# Recognizing a helical face of a sigma-70 factor

A surface that mixes oily and charged groups poses a chemical dilemma: covering the first is favorable, but stripping water from the second is costly unless a polar partner takes its place. The target here, an RNA polymerase sigma-70 factor from Bacteroidota (possibly a single domain of it), presents such a mixture along its helices.

Target sequence: MSGNISRVDFTSDELFFRGLYKEYYHKAVYYANQYLNDYEASKEIVQEAFLTLWERREVLDFNHNIGAYLIKTIKNKCLNELRDSIKKFQNLDSQKQADLILNQRSLLDDSSSLIENKELSLQIKKTLEKMPEKMRDVFLMNRDMELTYPQIAANQGVSVKTVEYRISKALAMLRKNLAEWL

Starting minibinder, 72 residues: DFEEALERFREAYENLNDEDDRFFAKFMIKALERYMEYLREARERGDDEEARRAYREIEYLIEMLERFFEEQ

Backbone model:
């Protein structure tokens, strides 16, 4: 089931990591830059993420989880870099917010065409722009910053029940407006 | 000498022009630096098992970098 690169073969490790680079690097840098708005810092974060993958190459399941692991690693590193950055993240324009959602999906799915990405990104952007600000903020905190409902509730000065409601409504809007992309 | 090899790789890195090659070389050089730090720390603690693991990784990374730069 799981692939294992524990066969210690110099050629095999090099080919695998060069392939990993070719598939993920540019998407990963673009993803990090949506958090940092600093291309050089983003490149450094992605470098560190690849080093983390190297250090753990013998224990990680690279067949099914590499994109998810890479995204999680990069997101965690970006959020650590930003410290107390919820307000800054909330001030991103709607196109950058939509790009973060789509780029995370592209890293997980490997399937993205330039045309399909543009059209889907635009629909996501339009849906986010239609959301009330408080609903959009709650949704993005949970999805893109991985804050728990209690953490979001504390940040927004509302009940956990209100956070649950806002997220449910945000998802309903996305499902409605993106239905034709299913 | 690992430090001498590291410095040779840093010099070779400066001569790379292709962005993808620069990323791969920088990634491997950073890995080499980190395992050299792990080795130093393991020796300070007297942790022979960790020192041996770090040493083997350093040798492996040096081999990868030498092959990489030979192909340039």
């Amino acid at each position: 089931m799981s692939g294992n690169i524990s066969r210690v073969d110099f050629t095999s490790d090099e080919l695998f990591f060069r392939g990993l680079y070719k598939e993920y690097y540019h998407k990963a840098v673009y993803y990090a830059n949506q958090y940092l708005n600093d291309y050089e810092a983003s490149k450094e974060i992605v470098q560190e993420a690849f080093l983390t993958l190297w250090e753990r190459r013998e224990v990680l399941d690279f067949n099914h989880n590499i994109g998810a692991y890479l995204i999680k690693t990069i997101k965690n590193k970006c959020l650590n870099e930003l410290r107390d950055s919820i307000k800054k993240f909330q001030n991103l324009d709607s196109q950058k917010q939509a790009d973060l959602i789509l780029n995370q999906r592209s890293l997980l799915d490997d399937s993205s065409s330039l045309i399909e990405n543009k059209e889907l990104s635009l629909q996501i952007k339009k849906t986010l722009e239609k959301m009330p600000e408080k609903m959009r903020d709650v949704f993005l905190m949970n999805r893109d910053m991985e804050l728990t409902y209690p953490q979001i509730a504390a940040n927004q000065g509302v009940s956990v029940k209100t956070v649950e409601y806002r997220i449910s409504k945000a998802l309903a809007m996305l499902r409605k407006n993106l239905a034709e992309w299913l | 000498d690992f430090e001498e090899a590291l410095e040779r790789f840093r010099e070779a890195y400066e001569n790379l022009n292709d962005e993808d090659d620069r990323f791969f070389a920088k990634f491997m050089i950073k890995a080499l630096e980190r395992y050299m730090e792990y080795l130093r720390e393991a020796r300070e603690r007297g942790d022979d098992e960790e020192a041996r693991r770090a040493y083997r990784e350093i040798e492996y990374l040096i081999e990868m970098l030498e092959r990489f730069f030979e192909e340039q």

All structures and outcomes here are computed predictions, with no binding experiment behind them. Every substitution is in the binder, and each round is compared with the working design, the best so far.

Initially, binder helix 2 lays F23, F24 and F27 against the target, while its K26, K30 and R34 pair with target glutamates. Helix 3 gathers Y60, L61 and M64 around target W54.

## Round 1

The substitutions are Y to R at position 35 and M to L at position 64. Predicted engagement of the target persists essentially unchanged. Binder positions 35 and 38 lose touch with target E55, and the shorter L64 keeps target W54 but gives up F10 and E14. These contacts seem dispensable here. The starting design is retained.

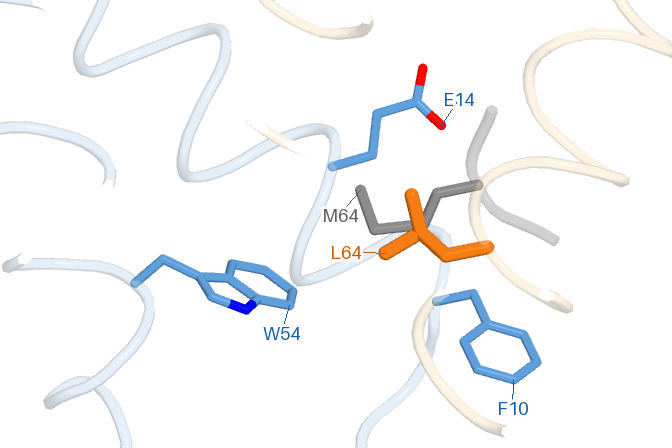
M to L at position 64 beside target F10, E14 and W54, with the old side chain gray, the new one orange and target residues blue. In every panel, a dashed line is a polar contact in that particular model; the description keeps to bonds found in a majority of the models.

## Round 2

With F to N at position 23 and A to L at position 31, binding would probably be improved. Alanine hardly reaches target L51 and W54, whereas leucine rests against both. Binder N23 gives up the ring's packing against target Q47 and F50, but keeps Y21, Y25 and the backbone hydrogen bond to Q47. Nearby, binder F24 gains target F17 and Y21, and binder D20 bonds to target H26.

Filling a hydrophobic gap is a plausible cause, although neither substitution is tested alone. Both enter the working design.

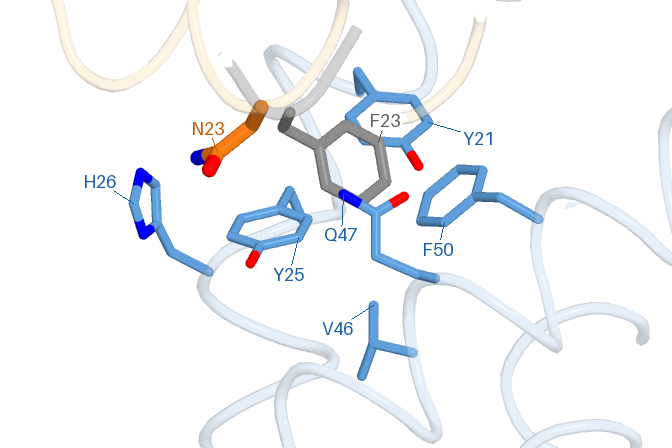
F to N at position 23, with target Y21, Y25, Q47 and F50.

## Round 3

Together, E to D at position 19, F to H at position 27, Y to F at position 35 and M to P at position 64 make the predicted interaction much weaker. Binder F27 lies among target F17, Y21, F50, L51 and W54; of these, the more polar histidine keeps only Y21. Proline loses target W54 and may also distort helix 3. The variant is discarded.

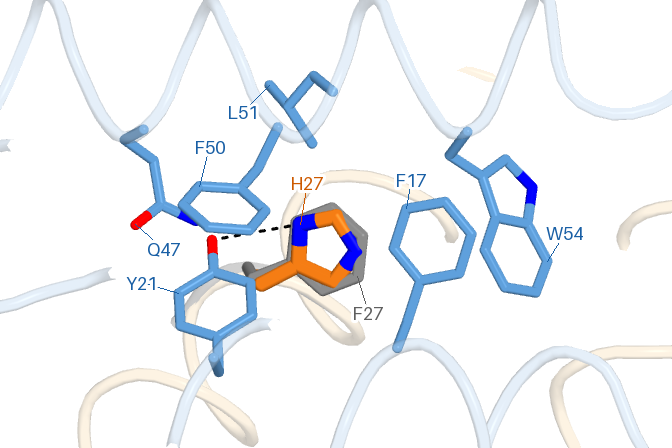
F to H at position 27, with target F17, Y21, F50, L51 and W54.

## Round 4

F to N at position 24, K to F at position 30, Y to F at position 60 and E to K at position 63 bring a probable large impairment. The variant cannot be placed reliably on the target, so its contacts are unknown. It lacks the ring that covered target F17, R18 and Y21 and the charge that paired with target E44, and either loss could matter.

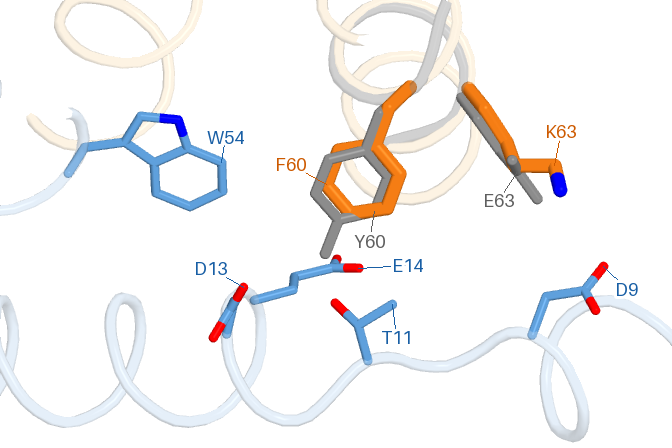
Y to F at position 60 and E to K at position 63, overlaid on the working design's pose near target D13, E14 and W54.

## Round 5

With F to N at position 27 and Y to S at position 60, modelled engagement wanes sharply. Binder N27 hydrogen-bonds to target Y21 and the Q47 backbone but abandons F17, F50 and W54. Binder S60 touches target F10 instead of W54. The new polar bonds apparently cannot repay the lost hydrophobic burial.

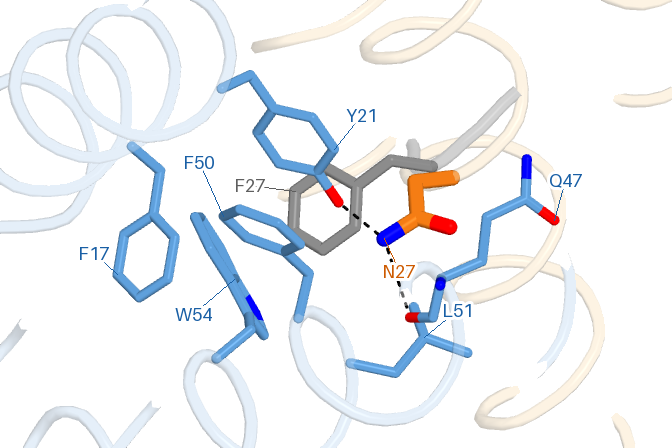
F to N at position 27, with target F17, Y21, Q47, F50 and W54.

## Round 6

Given F to V at position 24, L to E at position 31, E to D at position 57 and M to F at position 64, binding would probably be severely compromised. No trustworthy bound arrangement emerges. One likely cost is a carboxylate where leucine covered target L51 and W54; the smaller side chain at binder position 24 may be another.

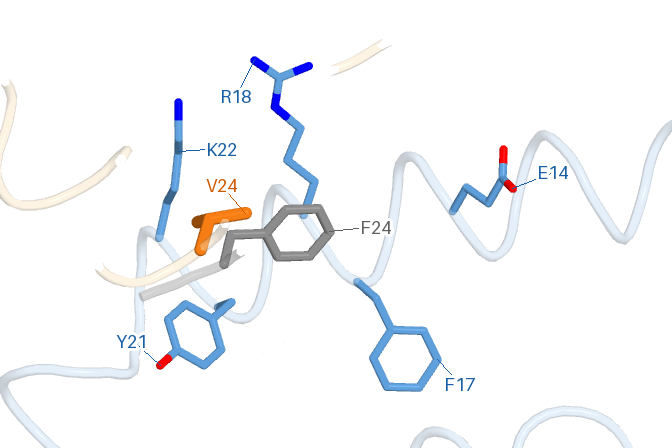
F to V at position 24, with target F17, R18 and Y21.

## Round 7

D to S at position 20, F to Y at position 27, L to F at position 61 and E to W at position 63 make the computed interaction far weaker. The binder's placement is too uncertain to explain why. Tyrosine's hydroxyl may fit poorly in the target's hydrophobic patch, or binder F61 may crowd target W54.

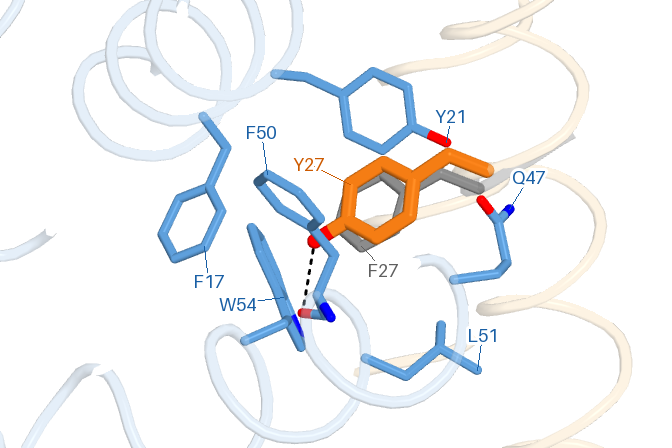
F to Y at position 27, with target F17, Y21, F50, L51 and W54.

## Round 8

D to A at position 20 with Y to F at position 60 is a probable impairment. Alanine cannot keep the hydrogen bond to target H26, and the ring at binder position 60 moves from target W54 to F10. Both substitutions remove polar groups, so either group may help seat the binder.

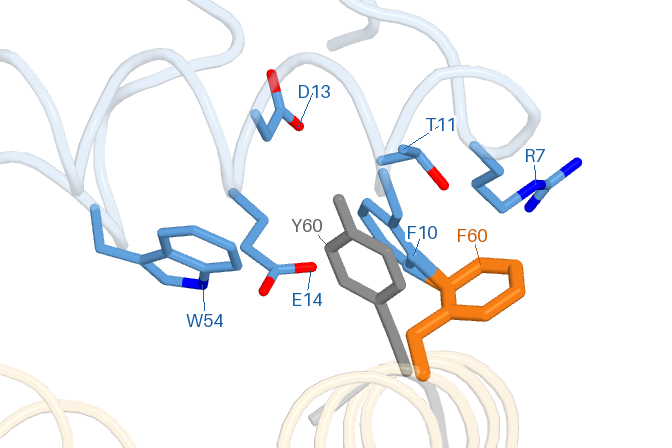
Y to F at position 60, with target F10, D13 and W54.

## Round 9

After R to A at position 34 and Y to R at position 35, predicted engagement falls steeply. Binder R34 had formed salt bridges with target E48 and E55 while lying against L51, and binder Y35 had touched target W54. Neither replacement holds a contact, and binder Y38 releases target E55. Since the starting design tolerated R35 in round 1, suspicion falls mainly on losing R34.

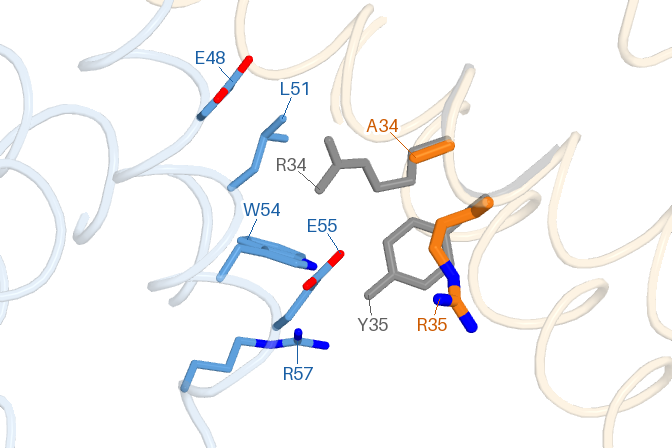
R to A at position 34 and Y to R at position 35, with target E48, L51, W54 and E55.

## Round 10

With K to N at position 26, R to Q at position 34, Y to E at position 38 and E to A at position 63, binding would probably suffer greatly. Neutral Q34 offers a hydrogen bond to target E55 in place of arginine's salt bridges, while binder E38 brings negative charge near that same glutamate. Attraction plausibly gives way to repulsion.

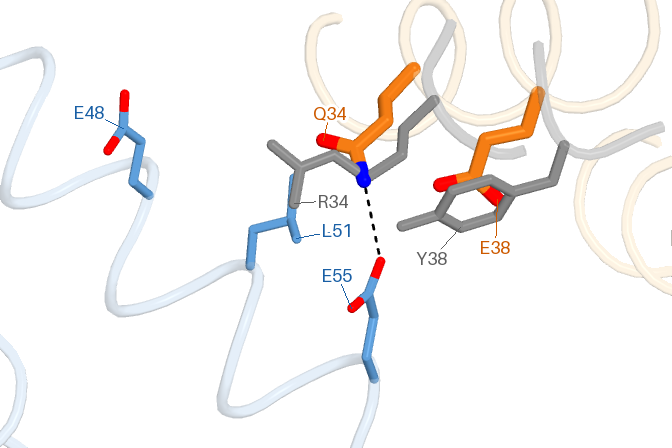
R to Q at position 34 and Y to E at position 38, with target E48, L51 and E55.

## Round 11

Relative to the working design, F to L at position 27 and L to I at position 31 make the predicted interaction neither clearly stronger nor weaker. Binder L27 keeps most of the ring's partners, though not target W54, and binder I31 covers target F17, L51 and W54. Aliphatic groups can apparently serve this patch too. The pair is not carried forward.

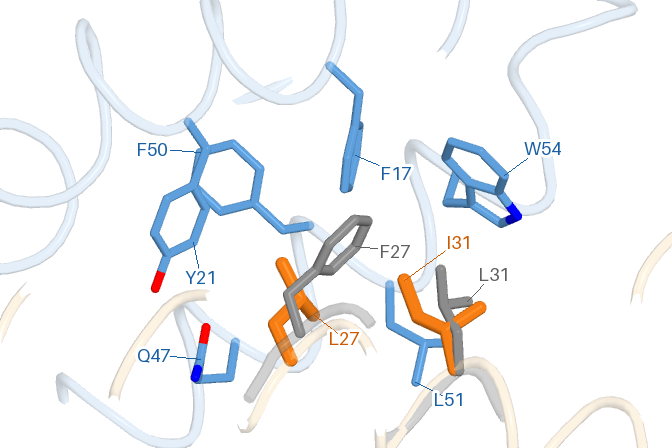
F to L at position 27 and L to I at position 31, with target F17, F50, L51 and W54.

## Round 12

R to K at position 34 with L to M at position 61 is a probable impairment. Lysine still pairs with target E55 but loses E48 and L51, suggesting that arginine's broad guanidinium group matters beyond its charge. Methionine only grazes target W54, which binder Y35 also leaves, so the cost may be shared.

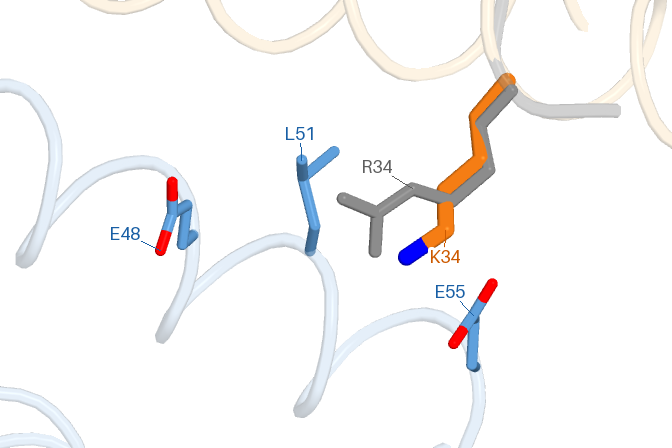
R to K at position 34, with target E48, L51 and E55.

## Round 13

With D to N at position 20, F to E at position 27, R to K at position 67 and F to N at position 68, expected engagement drops markedly. No dependable complex is modelled. Burying glutamate among the target's aromatic rings should be costly, though the other substitutions also alter partners of target H26, E14 and R18.

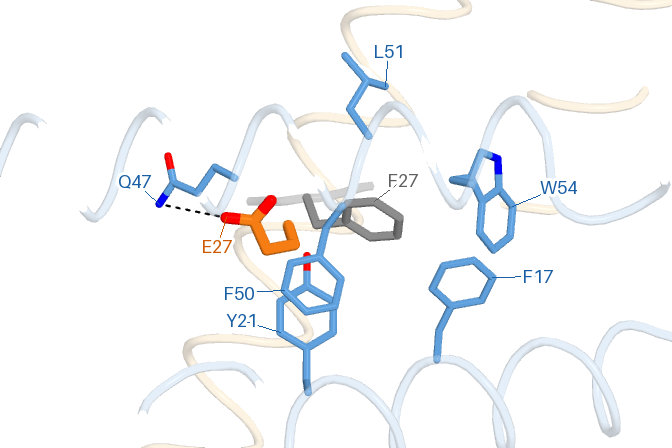
F to E at position 27, with target F17, Y21, F50, L51 and W54.

## Round 14

Given D to T at position 20, K to N at position 26, E to M at position 57 and Y to S at position 60, binding would probably be badly compromised. Threonine loses the hydrogen bond to target H26. Methionine forfeits the salt bridge with target R57 and the hydrogen bond to W54, and serine finds no lasting partner. Binder K30 also parts from target E44. These scattered losses may add up.

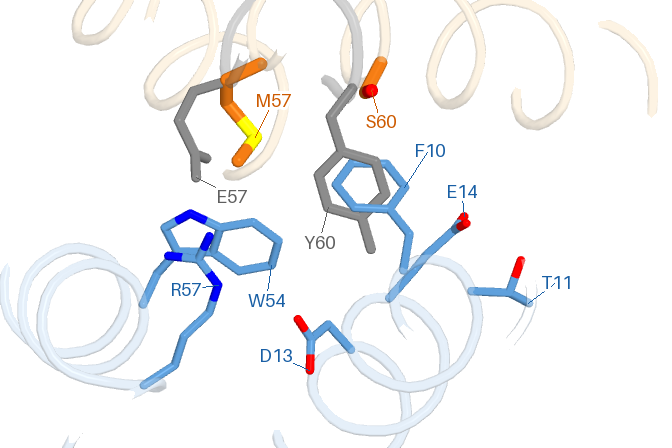
E to M at position 57 and Y to S at position 60, with target D13, W54 and R57.

## Round 15

K to D at position 26, K to R at position 30, E to P at position 63 and F to W at position 68 make the predicted interaction stronger. Binder D26 hydrogen-bonds to target Q47, which lysine merely brushed. Binder R30 preserves the salt bridge with target E44 and the packing against L51, and adds Q47.

Proline has no stable target contact, and tryptophan only skims target E14 and R18. The closer fit around target Q47 is thus a reasonable explanation, though no substitution is isolated. All four join the working design.

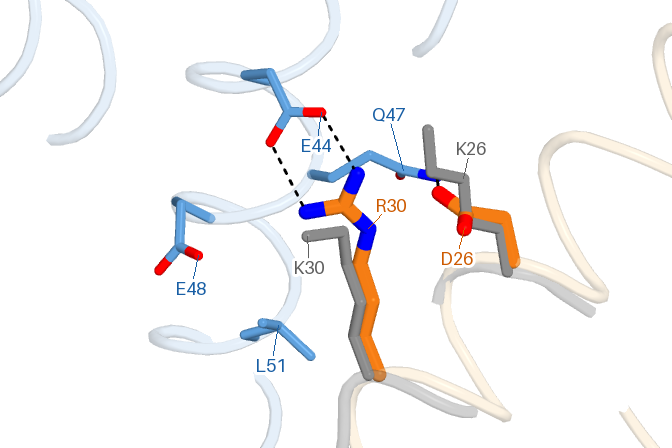
K to R at position 30 and K to D at position 26, with target E44, Q47, E48 and L51.

## Round 16

D to L at position 20, F to W at position 27, M to F at position 64 and W to Q at position 68 amount to a probable large impairment. Binder W27 keeps the old ring's partners and bonds to the backbone of target F50, while binder F64 adds target F10 and D13. The hydrogen bond to target H26 disappears, as does binder E71's salt bridge with target R18, although binder Q68 bonds to that arginine. The contacts do not explain so large a decline.

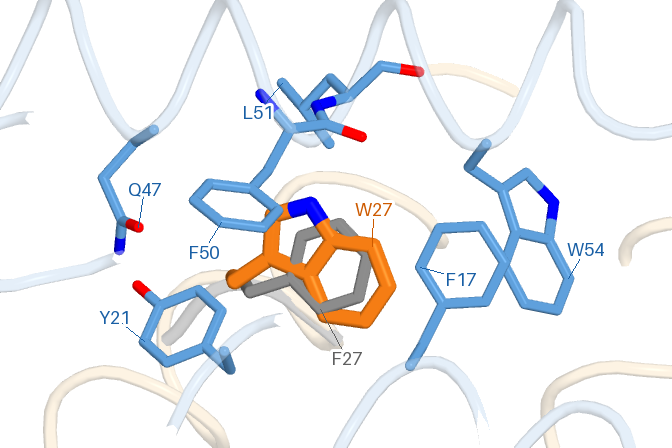
F to W at position 27, with target F17, Y21, F50, L51 and W54.

## What the target asks of a binder

The best design comes from round 15 and carries the substitutions of rounds 2 and 15. Its interface is confidently modelled, and its predicted binding is far better than that of the start.

Final sequence: DFEEALERFREAYENLNDEDDRNFADFMIRLLERYMEYLREARERGDDEEARRAYREIEYLIPMLERWFEEQ

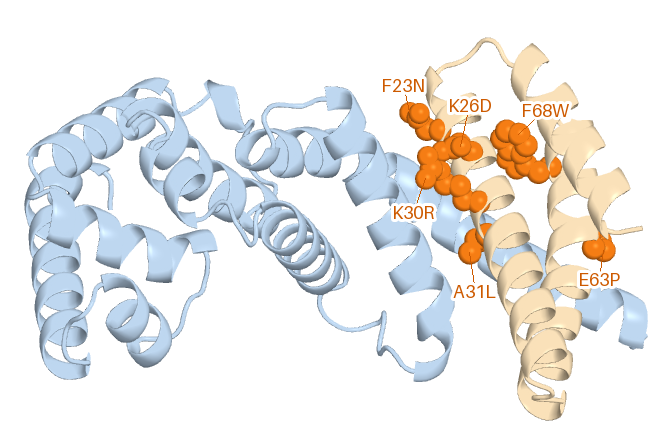
The final complex, with the target pale blue, the binder pale orange and side chains that differ from the start as orange spheres.

The predictions favor a hydrophobic center over target F17, Y21, F50, L51 and W54, supplied by binder F24, F27 and L31. L27 with I31 serves about equally well. Binder Y60, L61 and M64 complete the cover of target W54.

Around this center, they favor matched polar groups: binder R34 for target E48 and E55, binder R30 for target E44, binder D26 for target Q47, binder D20 for target H26 and binder E57 for target R57.

Because substitutions always come in groups, each preference is an inference. The predictions disfavor variants that put polar, charged or larger side chains at binder position 27, shrink F24, introduce acids at positions 31 or 38, or replace D20, R34 or Y60, even with close chemical relatives.